The binder covered a helical surface on its target, a transcriptional regulator from Chlorobiaceae. Glycines and alanines left room for close approach, glutamines offered hydrogen bonding, and lysines and an arginine supplied positive charge.

Target sequence: MLVCCQEILQLDDKDMDDVILRLKKVNGQIQGLIRMVENSDNCEKVIVQFQAAKAALDKTYSLVLDRSLKECMSHNDTENVGRILKLISKH

Starting design, a 92-residue minibinder: GSPAEAAIDLLDDIIDLYKKLIKKLEKSDSPKNKKLAKKLKKALKELKKGVEKLEDKLDSGDDDEDDILDDAEDLEADAWYFFYQIVDEANQ

Structure prediction before any mutation:
């Protein structure tokens, strides 16, 4: 288990609650997408819903990276700072 | 259409789903389902207000369309989250 993950859980309960809520919202979007595919909805509508869910998940991922970077920097965890910066640059 | 227009059109489809679920819950005669229908009616009013605001912004042309798209996607995420909360409660 990464030290950054533990520090996020221990030091900022509001950040963890925010990430969880965002993921629950993405889950709702995925359930809506599944329904649209099962109902053979218009392909354009399916693509719009798919893009919306993808955008919401990307926003959540960016939040996790930003908060993890802050935690690793505050603990002088140089190795994990480097790992997170690579993920940010690829995003 | 533009991505913002497409996102608003999707919200209109979600509004129709809210209306259909409300009708189904009201036909049930269950006291639980009638309470859930009232919650969903409240959320539908807020959703419609949000969609009207986005449509007004798009029609006026005063706002950045990327900001309108972001707001539409946030509203859409909130709408699906609440919709499936109600579905889950109804199935309990």
């Amino acid at each position: 288990m990464l030290v950054c993950c533990q520090e996020i859980l221990q030091l900022d309960d509001k950040d963890m609650d925010d990430v969880i809520l965002r993921l629950k919202k993405v889950n709702g979007q995925i359930q809506g997408l599944i329904r649209m595919v099962e109902n053979s909805d218009n392909c354009e509508k399916v693509i719009v819903q798919f893009q919306a869910a993808k955008a919401a998940l990307d926003k959540t991922y960016s939040l996790v990276l930003d908060r993890s970077l802050k935690e690793c920097m505050s603990h002088n965890d140089t190795e994990n700072v480097g790992r997170i910066l690579k993920l940010i640059s690829k995003h | 259409g533009s991505p913002a227009e497409a996102a608003i059109d999707l919200l209109d489809d979600i509004i129709d789903l809210y209306k259909k679920l409300i009708k189904k819950l009201e036909k049930s005669d269950s006291p639980k389902n009638k309470k859930l229908a009232k919650k969903l009616k409240k959320a539908l009013k807020e959703l419609k207000k949000g969609v009207e605001k986005l449509e007004d912004k798009l029609d006026s042309g005063d706002d950045d369309e990327d900001d309108i798209l972001d707001d539409a996607e946030d509203l859409e995420a909130d709408a699906w989250y609440f919709f499936y909360q109600i579905v889950d409660e109804a199935n309990q």

The binder met this surface with helices 1 and 3. On helix 1, Leu10 lay against the target's Met36, Val48 and Gln49, and Asp13 paired with target Lys45. On helix 3, Trp80, Tyr81 and Tyr84 spanned the target from Leu21 to Gly32, while Asp74 and Asp78 formed salt bridges to target Lys59 and Lys25, respectively. Every structure and binding effect here was computed rather than measured.

## Mutant 1: E76K and D78N

With E76K and D78N in place, the binder was predicted to fall far short of the running best, then the starting design. Binder Glu76 had hydrogen bonded to target Gln29 and Gln49, and binder Asp78 had paired with target Lys25. The mutant could not be placed reliably on the target. Removing negative charge and adding positive charge plausibly suited a lysine-rich surface poorly.

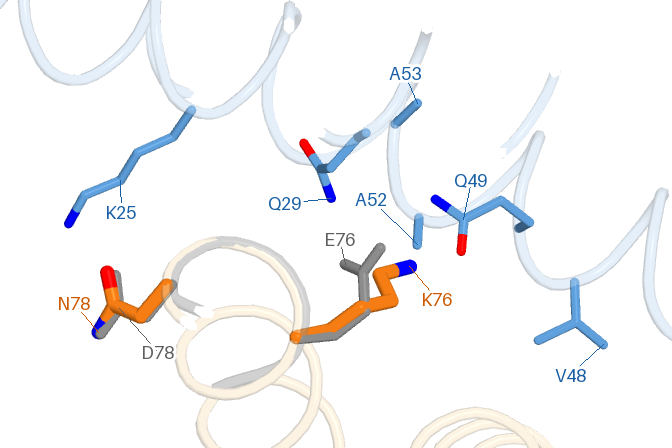
E76K and D78N laid onto the earlier design's pose near target Lys25, Gln29 and Gln49, with old side chains gray, new ones orange and target residues blue. Here and below, any dashes link polar atoms that lie close in one sampled model; the text goes by what most predictions agree on, which may be fewer bonds.

## Mutant 2: K20D and E73F

Predicted binding strength for the K20D, E73F mutant was higher than for the running best. Binder position 20 made no lasting target contact in either form. Binder Glu73 had touched only target Ala52, whereas Phe73 spread across the target's Val48, Gln51, Ala52 and Ala55. An aromatic ring probably suited this largely nonpolar patch better than a carboxylate, although neither edit was tested alone. Both were carried forward.

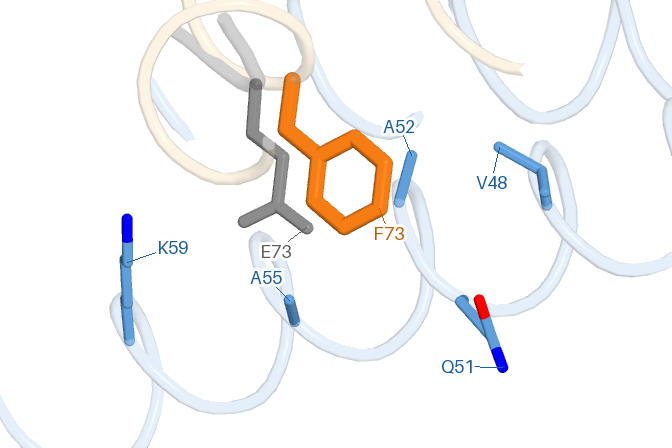
E73F with target Val48, Gln51, Ala52 and Ala55.

## Mutant 3: E76D

Once E76D was made, recognition of the target was predicted to improve. In the running best, binder Glu76 had hydrogen bonded only to target Gln49, but Asp76 engaged target Gln29 as well. Aspartate kept the charge on a side chain one methylene shorter, which may have positioned it better and left less flexibility to lose on binding. Helix 1 contacts also shifted, with binder Leu10 exchanging target Met36 for Lys45 and Val48. The edit was kept.

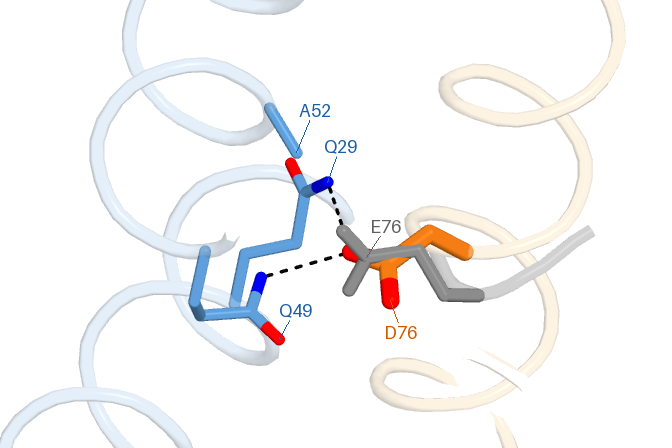
E76D with target Gln29, Gln49 and Ala52.

## Mutant 4: L10E and F73L

With L10E and F73L, the modelled complex seemed much more loosely bound than the running best. Binder Leu10 had rested against target Lys45, Val48 and Gln49, and binder Phe73 against target Gln51, Ala52 and Ala55. No dependable arrangement emerged for the mutant. Burying a charge beside valine could have been costly, as could losing the broad ring.

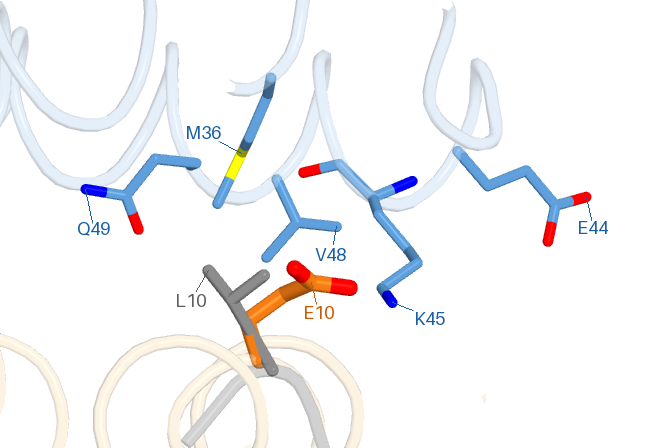
L10E with target Met36, Lys45, Val48 and Gln49.

## Mutant 5: D59E

The D59E mutant's predicted binding roughly paralleled that of the running best. Binder position 59 sat on helix 2, where neither aspartate nor glutamate engaged the target consistently. Little effect was to be expected from lengthening an acid outside the interface, and the edit was not kept.

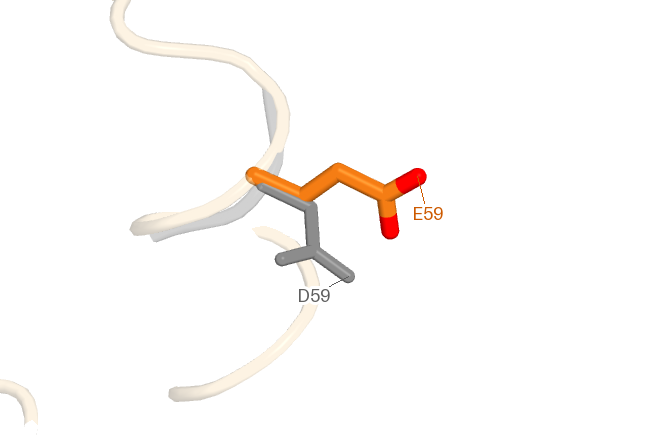
D59E, with no target residue near enough to draw.

## Mutant 6: G50K and D64P

With G50K and D64P in place, the binder was predicted to outbind the running best. Neither binder position 50, on helix 2, nor 64, in a loop, held a target contact before or after. Elsewhere, binder Asp76 gained contact with target Ala52, and binder Leu10 lost target Lys45. The contacts did not clearly explain the gain, though replacing a helical glycine or stiffening a loop might have steadied the fold. Both edits were carried forward.

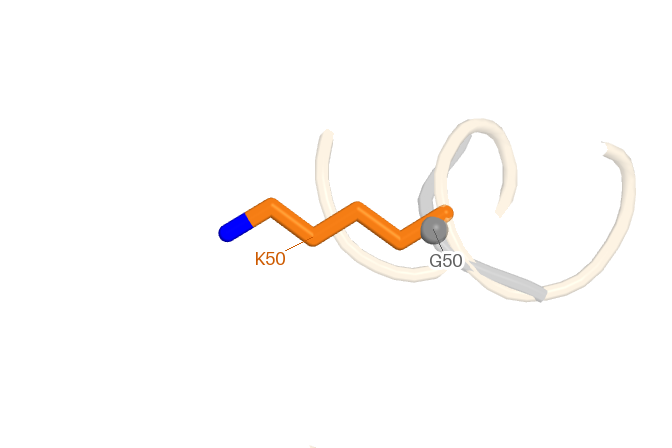
G50K, with no target residue near enough to draw.

## Mutant 7: D74H

Computed binding strength for the D74H mutant was far lower than for the running best. Binder Asp74 had formed a salt bridge with target Lys59, and with histidine there, no convincing bound structure was found. Histidine, bulkier and mostly neutral, was a poor stand-in for a carboxylate. Because this edit came alone, it gave direct evidence that the position mattered, probably through charge pairing.

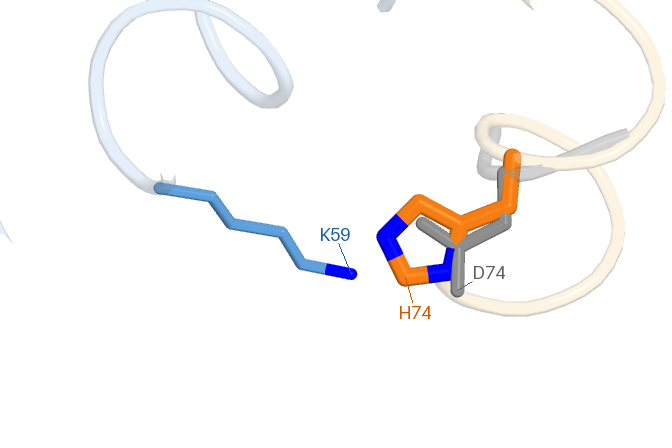
D74H laid onto the earlier design's pose, with target Lys59.

## Mutant 8: L17Y and D76H

When L17Y and D76H were made, predicted recognition of the target deteriorated sharply. Binder Tyr17 kept leucine's contact with target Arg35 and added a hydrogen bond to target Asn39. Binder His76 still hydrogen bonded to target Gln29 and Gln49 and now also pressed against them. These contacts did not account for the decline. Lost negative charge or added bulk might have outweighed them.

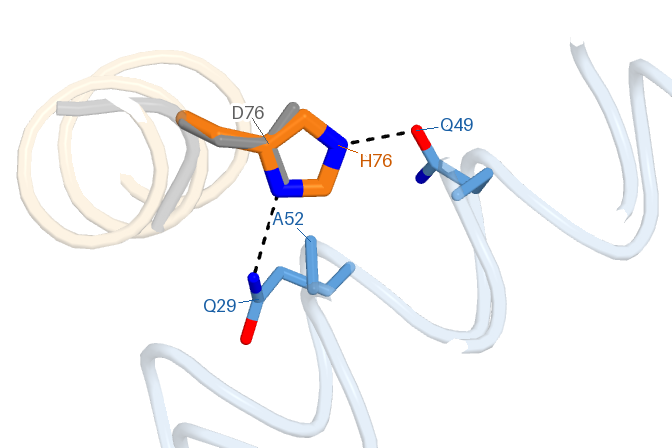
D76H with target Gln29, Gln49 and Ala52.

## Mutant 9: D13E and D78V

With D13E and D78V, the complex was modelled as far more loosely bound. Binder Glu13 preserved the salt bridge to target Lys45 and also reached target Met36. Binder Val78 touched target Lys25 but could not pair with its charge, and binder Asp76, Trp80 and Tyr84 each lost some packing. The missing salt bridge seemed the likelier cause, though D13E could have contributed.

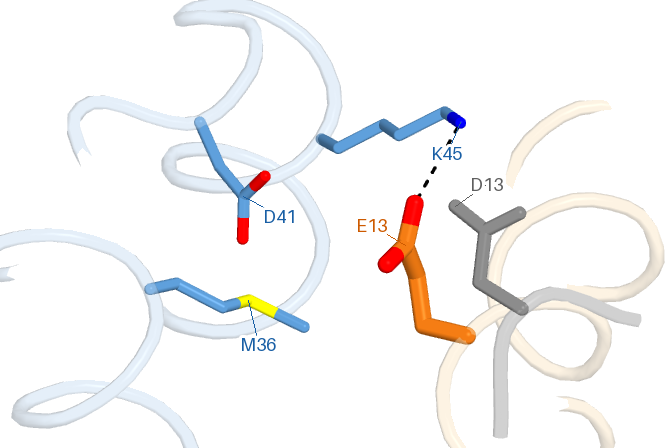
D13E with target Met36, Asp41 and Lys45.

## Mutant 10: D74E and D78Y

In predicted binding, the D74E, D78Y mutant greatly underperformed the running best. Binder Glu74 still paired with target Lys59, but the salt bridge from binder Asp70 to that lysine disappeared. Binder Tyr78 gave up target Lys25 without finding another partner, and binder Trp80 lost its hydrogen bond to target Gln49. Removing one acid and lengthening another may have unsettled the fit of helix 3.

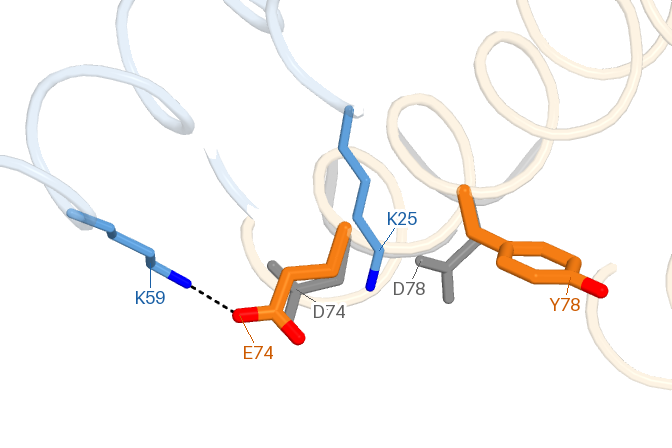
D74E and D78Y with target Lys25 and Lys59.

## Mutant 11: D76E and D78G

With D76E and D78G in place, the binder was expected to underperform the running best by a wide margin. Binder Glu76 kept the hydrogen bond to target Gln29 but lost the one to Gln49, while binder Gly78 only grazed target Lys25. The first edit reversed an earlier gain. The second removed a salt bridge and may also have loosened the helix.

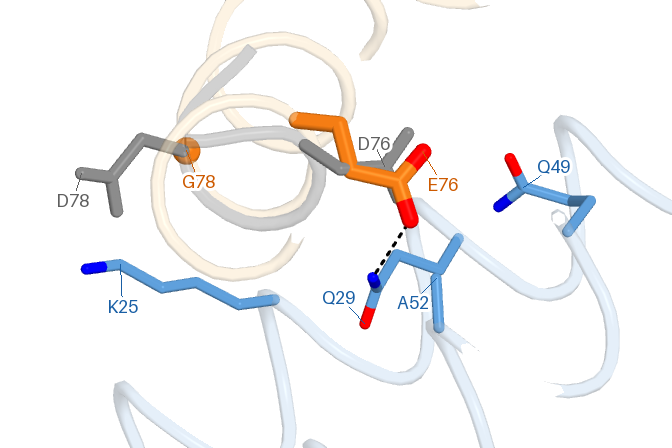
D76E and D78G with target Lys25, Gln29, Gln49 and Ala52.

## Mutant 12: Y81A and Y84F

Predicted binding strength for the Y81A, Y84F mutant was lower than for the running best. Binder Tyr81 had covered target Leu21, Lys24 and Lys25, of which alanine reached only Lys25. Binder Phe84 stayed against target Gly28 and Gln31 and added Gly32, but without the hydroxyl it lost the hydrogen bond to the Gln31 backbone. Either reduced burial or that missing bond could have been responsible.

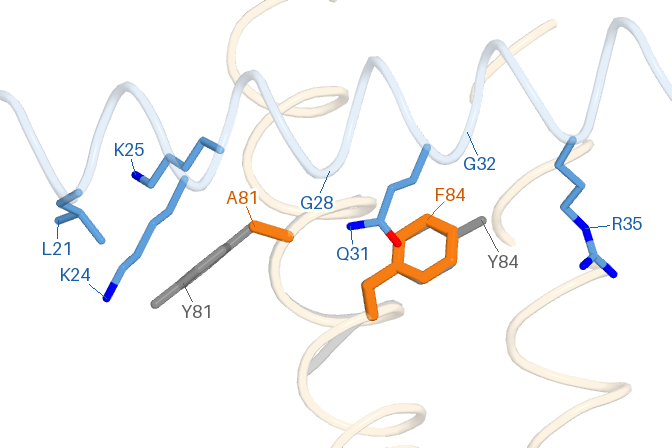
Y81A and Y84F with target Leu21, Lys24, Lys25, Gly28, Gln31 and Gly32.

## Mutant 13: L17Q and F73Q

After L17Q and F73Q were made, recognition of the target was predicted to deteriorate. Binder Gln17 replaced leucine's packing against target Arg35 with a hydrogen bond, and binder Phe83 also met that arginine. Binder Gln73 kept target Ala52 but lost Gln51 and Ala55. The new hydrogen bond, competing with water, perhaps failed to repay the nonpolar contact surrendered.

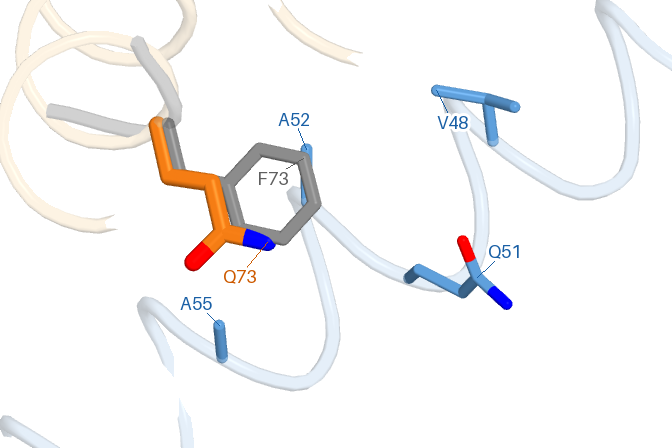
F73Q with target Val48, Gln51, Ala52 and Ala55.

## Mutant 14: D78T and Y84F

With D78T and Y84F, the computed complex seemed more loosely bound. Binder Thr78 offered target Lys25 a hydrogen bond in place of a salt bridge, and binder Phe84 again lacked the bond to the backbone of target Gln31. The decline was milder than in the other mutants altering binder Asp78. Threonine may have partly compensated, but the differing companion edits left that uncertain.

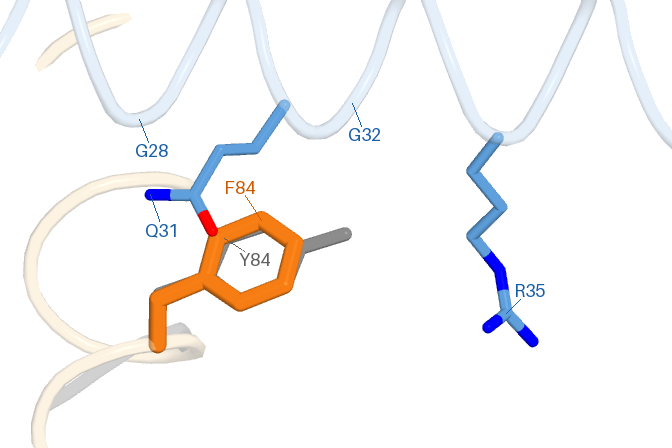
Y84F with target Gly28, Gln31, Gly32 and Arg35.

## Mutant 15: D70N

The D70N mutant's modelled binding was about on a par with the running best. On helix 3, binder Asn70 replaced the salt bridge to target Lys59 with a hydrogen bond. Charge seemed dispensable here, perhaps because binder Asp74 still paired with the same lysine. The edit was not carried forward.

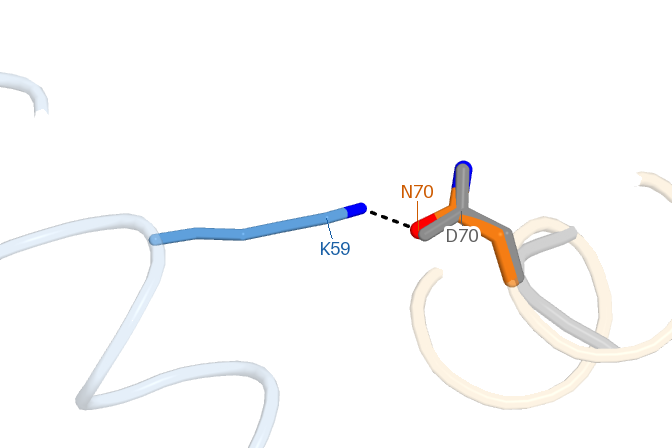
D70N with target Lys59.

## Mutant 16: D70Q and D76L

With D70Q and D76L in place, the binder was predicted to trail far behind the running best. Binder Gln70 scarcely reached target Lys59, and binder Leu76 only brushed target Gln29, Gln49 and Ala52. Binder Leu10, Asp13 and Trp80 lost packing too. Leucine's inability to hydrogen bond with the glutamines was a likely cause, although the tolerance of D70N did not guarantee that D70Q was harmless.

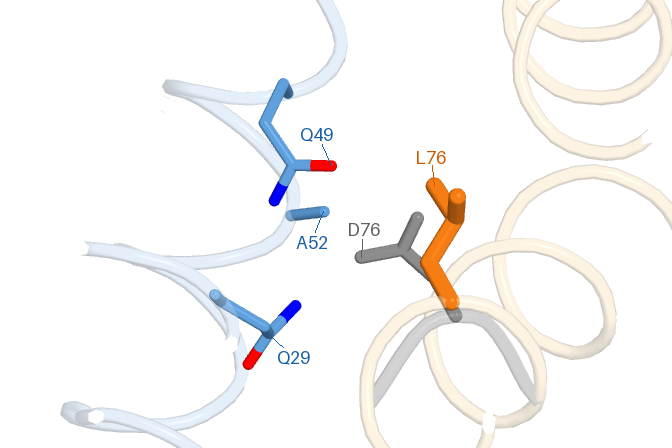
D76L with target Gln29, Gln49 and Ala52.

## Mutant 17: A7F and F73Y

Expected binding strength for the A7F, F73Y mutant was lower than for the running best. Binder Phe7 lay against target Val48 and Ala52, where alanine had made little contact. Binder Tyr73 kept target Ala52 and Ala55 but lost Gln51, and binder Asp70 lost its salt bridge. Both rings now converged on target Ala52 and may have crowded each other.

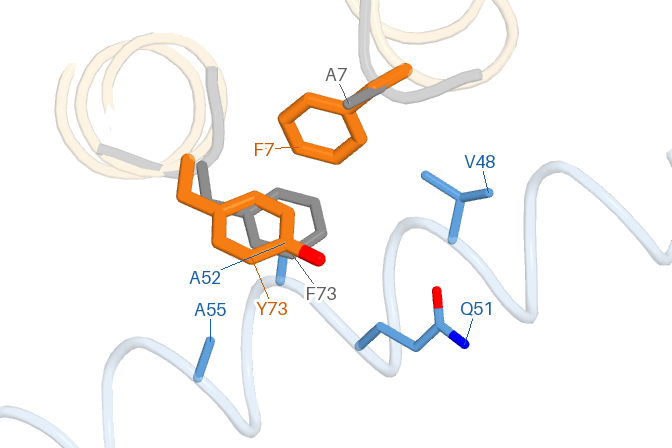
A7F and F73Y with target Val48, Gln51, Ala52 and Ala55.

## Mutant 18: A6V and F73L

Once A6V and F73L were made, predicted recognition of the target deteriorated markedly. Binder Ala6 had only skimmed target Val48, whereas valine met the target's Glu44, Lys45 and Val48. Binder Leu73 retained only target Ala52, while binder Asp76 lost that alanine and binder Asp70 lost its salt bridge. Leucine may have been too small to replace the ring, or valine may have nudged the binder out of position.

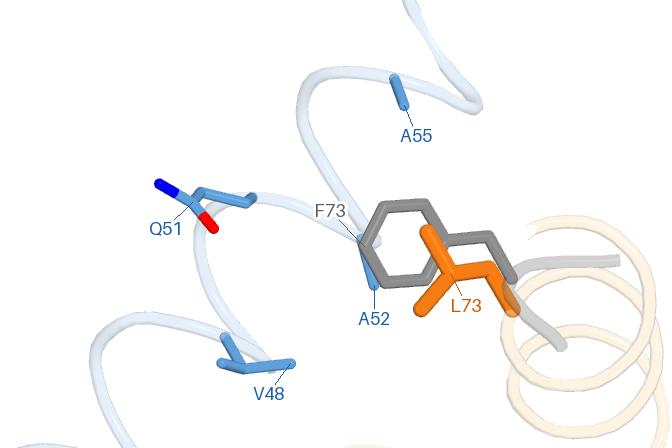
F73L with target Val48, Gln51, Ala52 and Ala55.

## What the predictions favored

The best design overall was mutant 6, which carried K20D, G50K, D64P, E73F and E76D and was predicted to bind far better than the start, with a confidently modelled interface.

Final sequence: GSPAEAAIDLLDDIIDLYKDLIKKLEKSDSPKNKKLAKKLKKALKELKKKVEKLEDKLDSGDDPEDDILDDAFDLDADAWYFFYQIVDEANQ

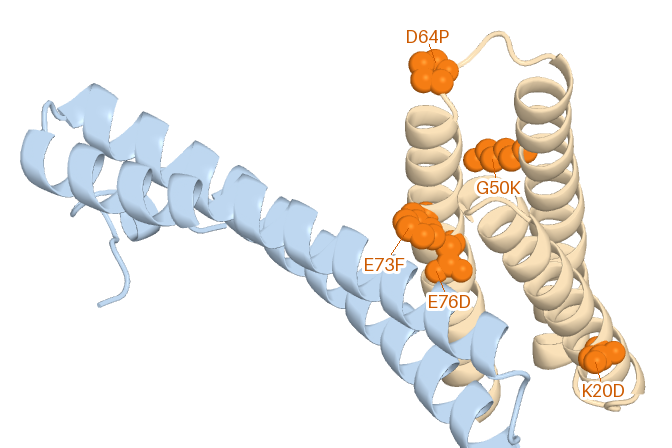
The whole final complex, with the target pale blue, the binder pale orange and side chains that differ from the start as orange spheres.

The predictions favored a helix 3 that combined short acids with aromatic rings. Binder Asp74 and Asp78 paired with target Lys59 and Lys25, and binder Asp76 hydrogen bonded to target Gln29 and Gln49. Binder position 70 accepted either aspartate or asparagine. Phenylalanine was preferred at binder position 73, over target Gln51, Ala52 and Ala55, and tyrosine at binder positions 81 and 84. Binder Trp80, never varied, lay across the target's Gly28 and Gly32. On helix 1, the favored design kept leucines at 10 and 17 for packing and aspartate at 13 for target Lys45.

The predictions argued against removing the acids at binder positions 74, 76 and 78, lengthening Asp76, shrinking the interface rings, making the helix 1 leucines polar, or adding bulk at positions 6 and 7. Of these lessons, only those for positions 74 and 76 rested on single edits, and the rest were inferred from pairs.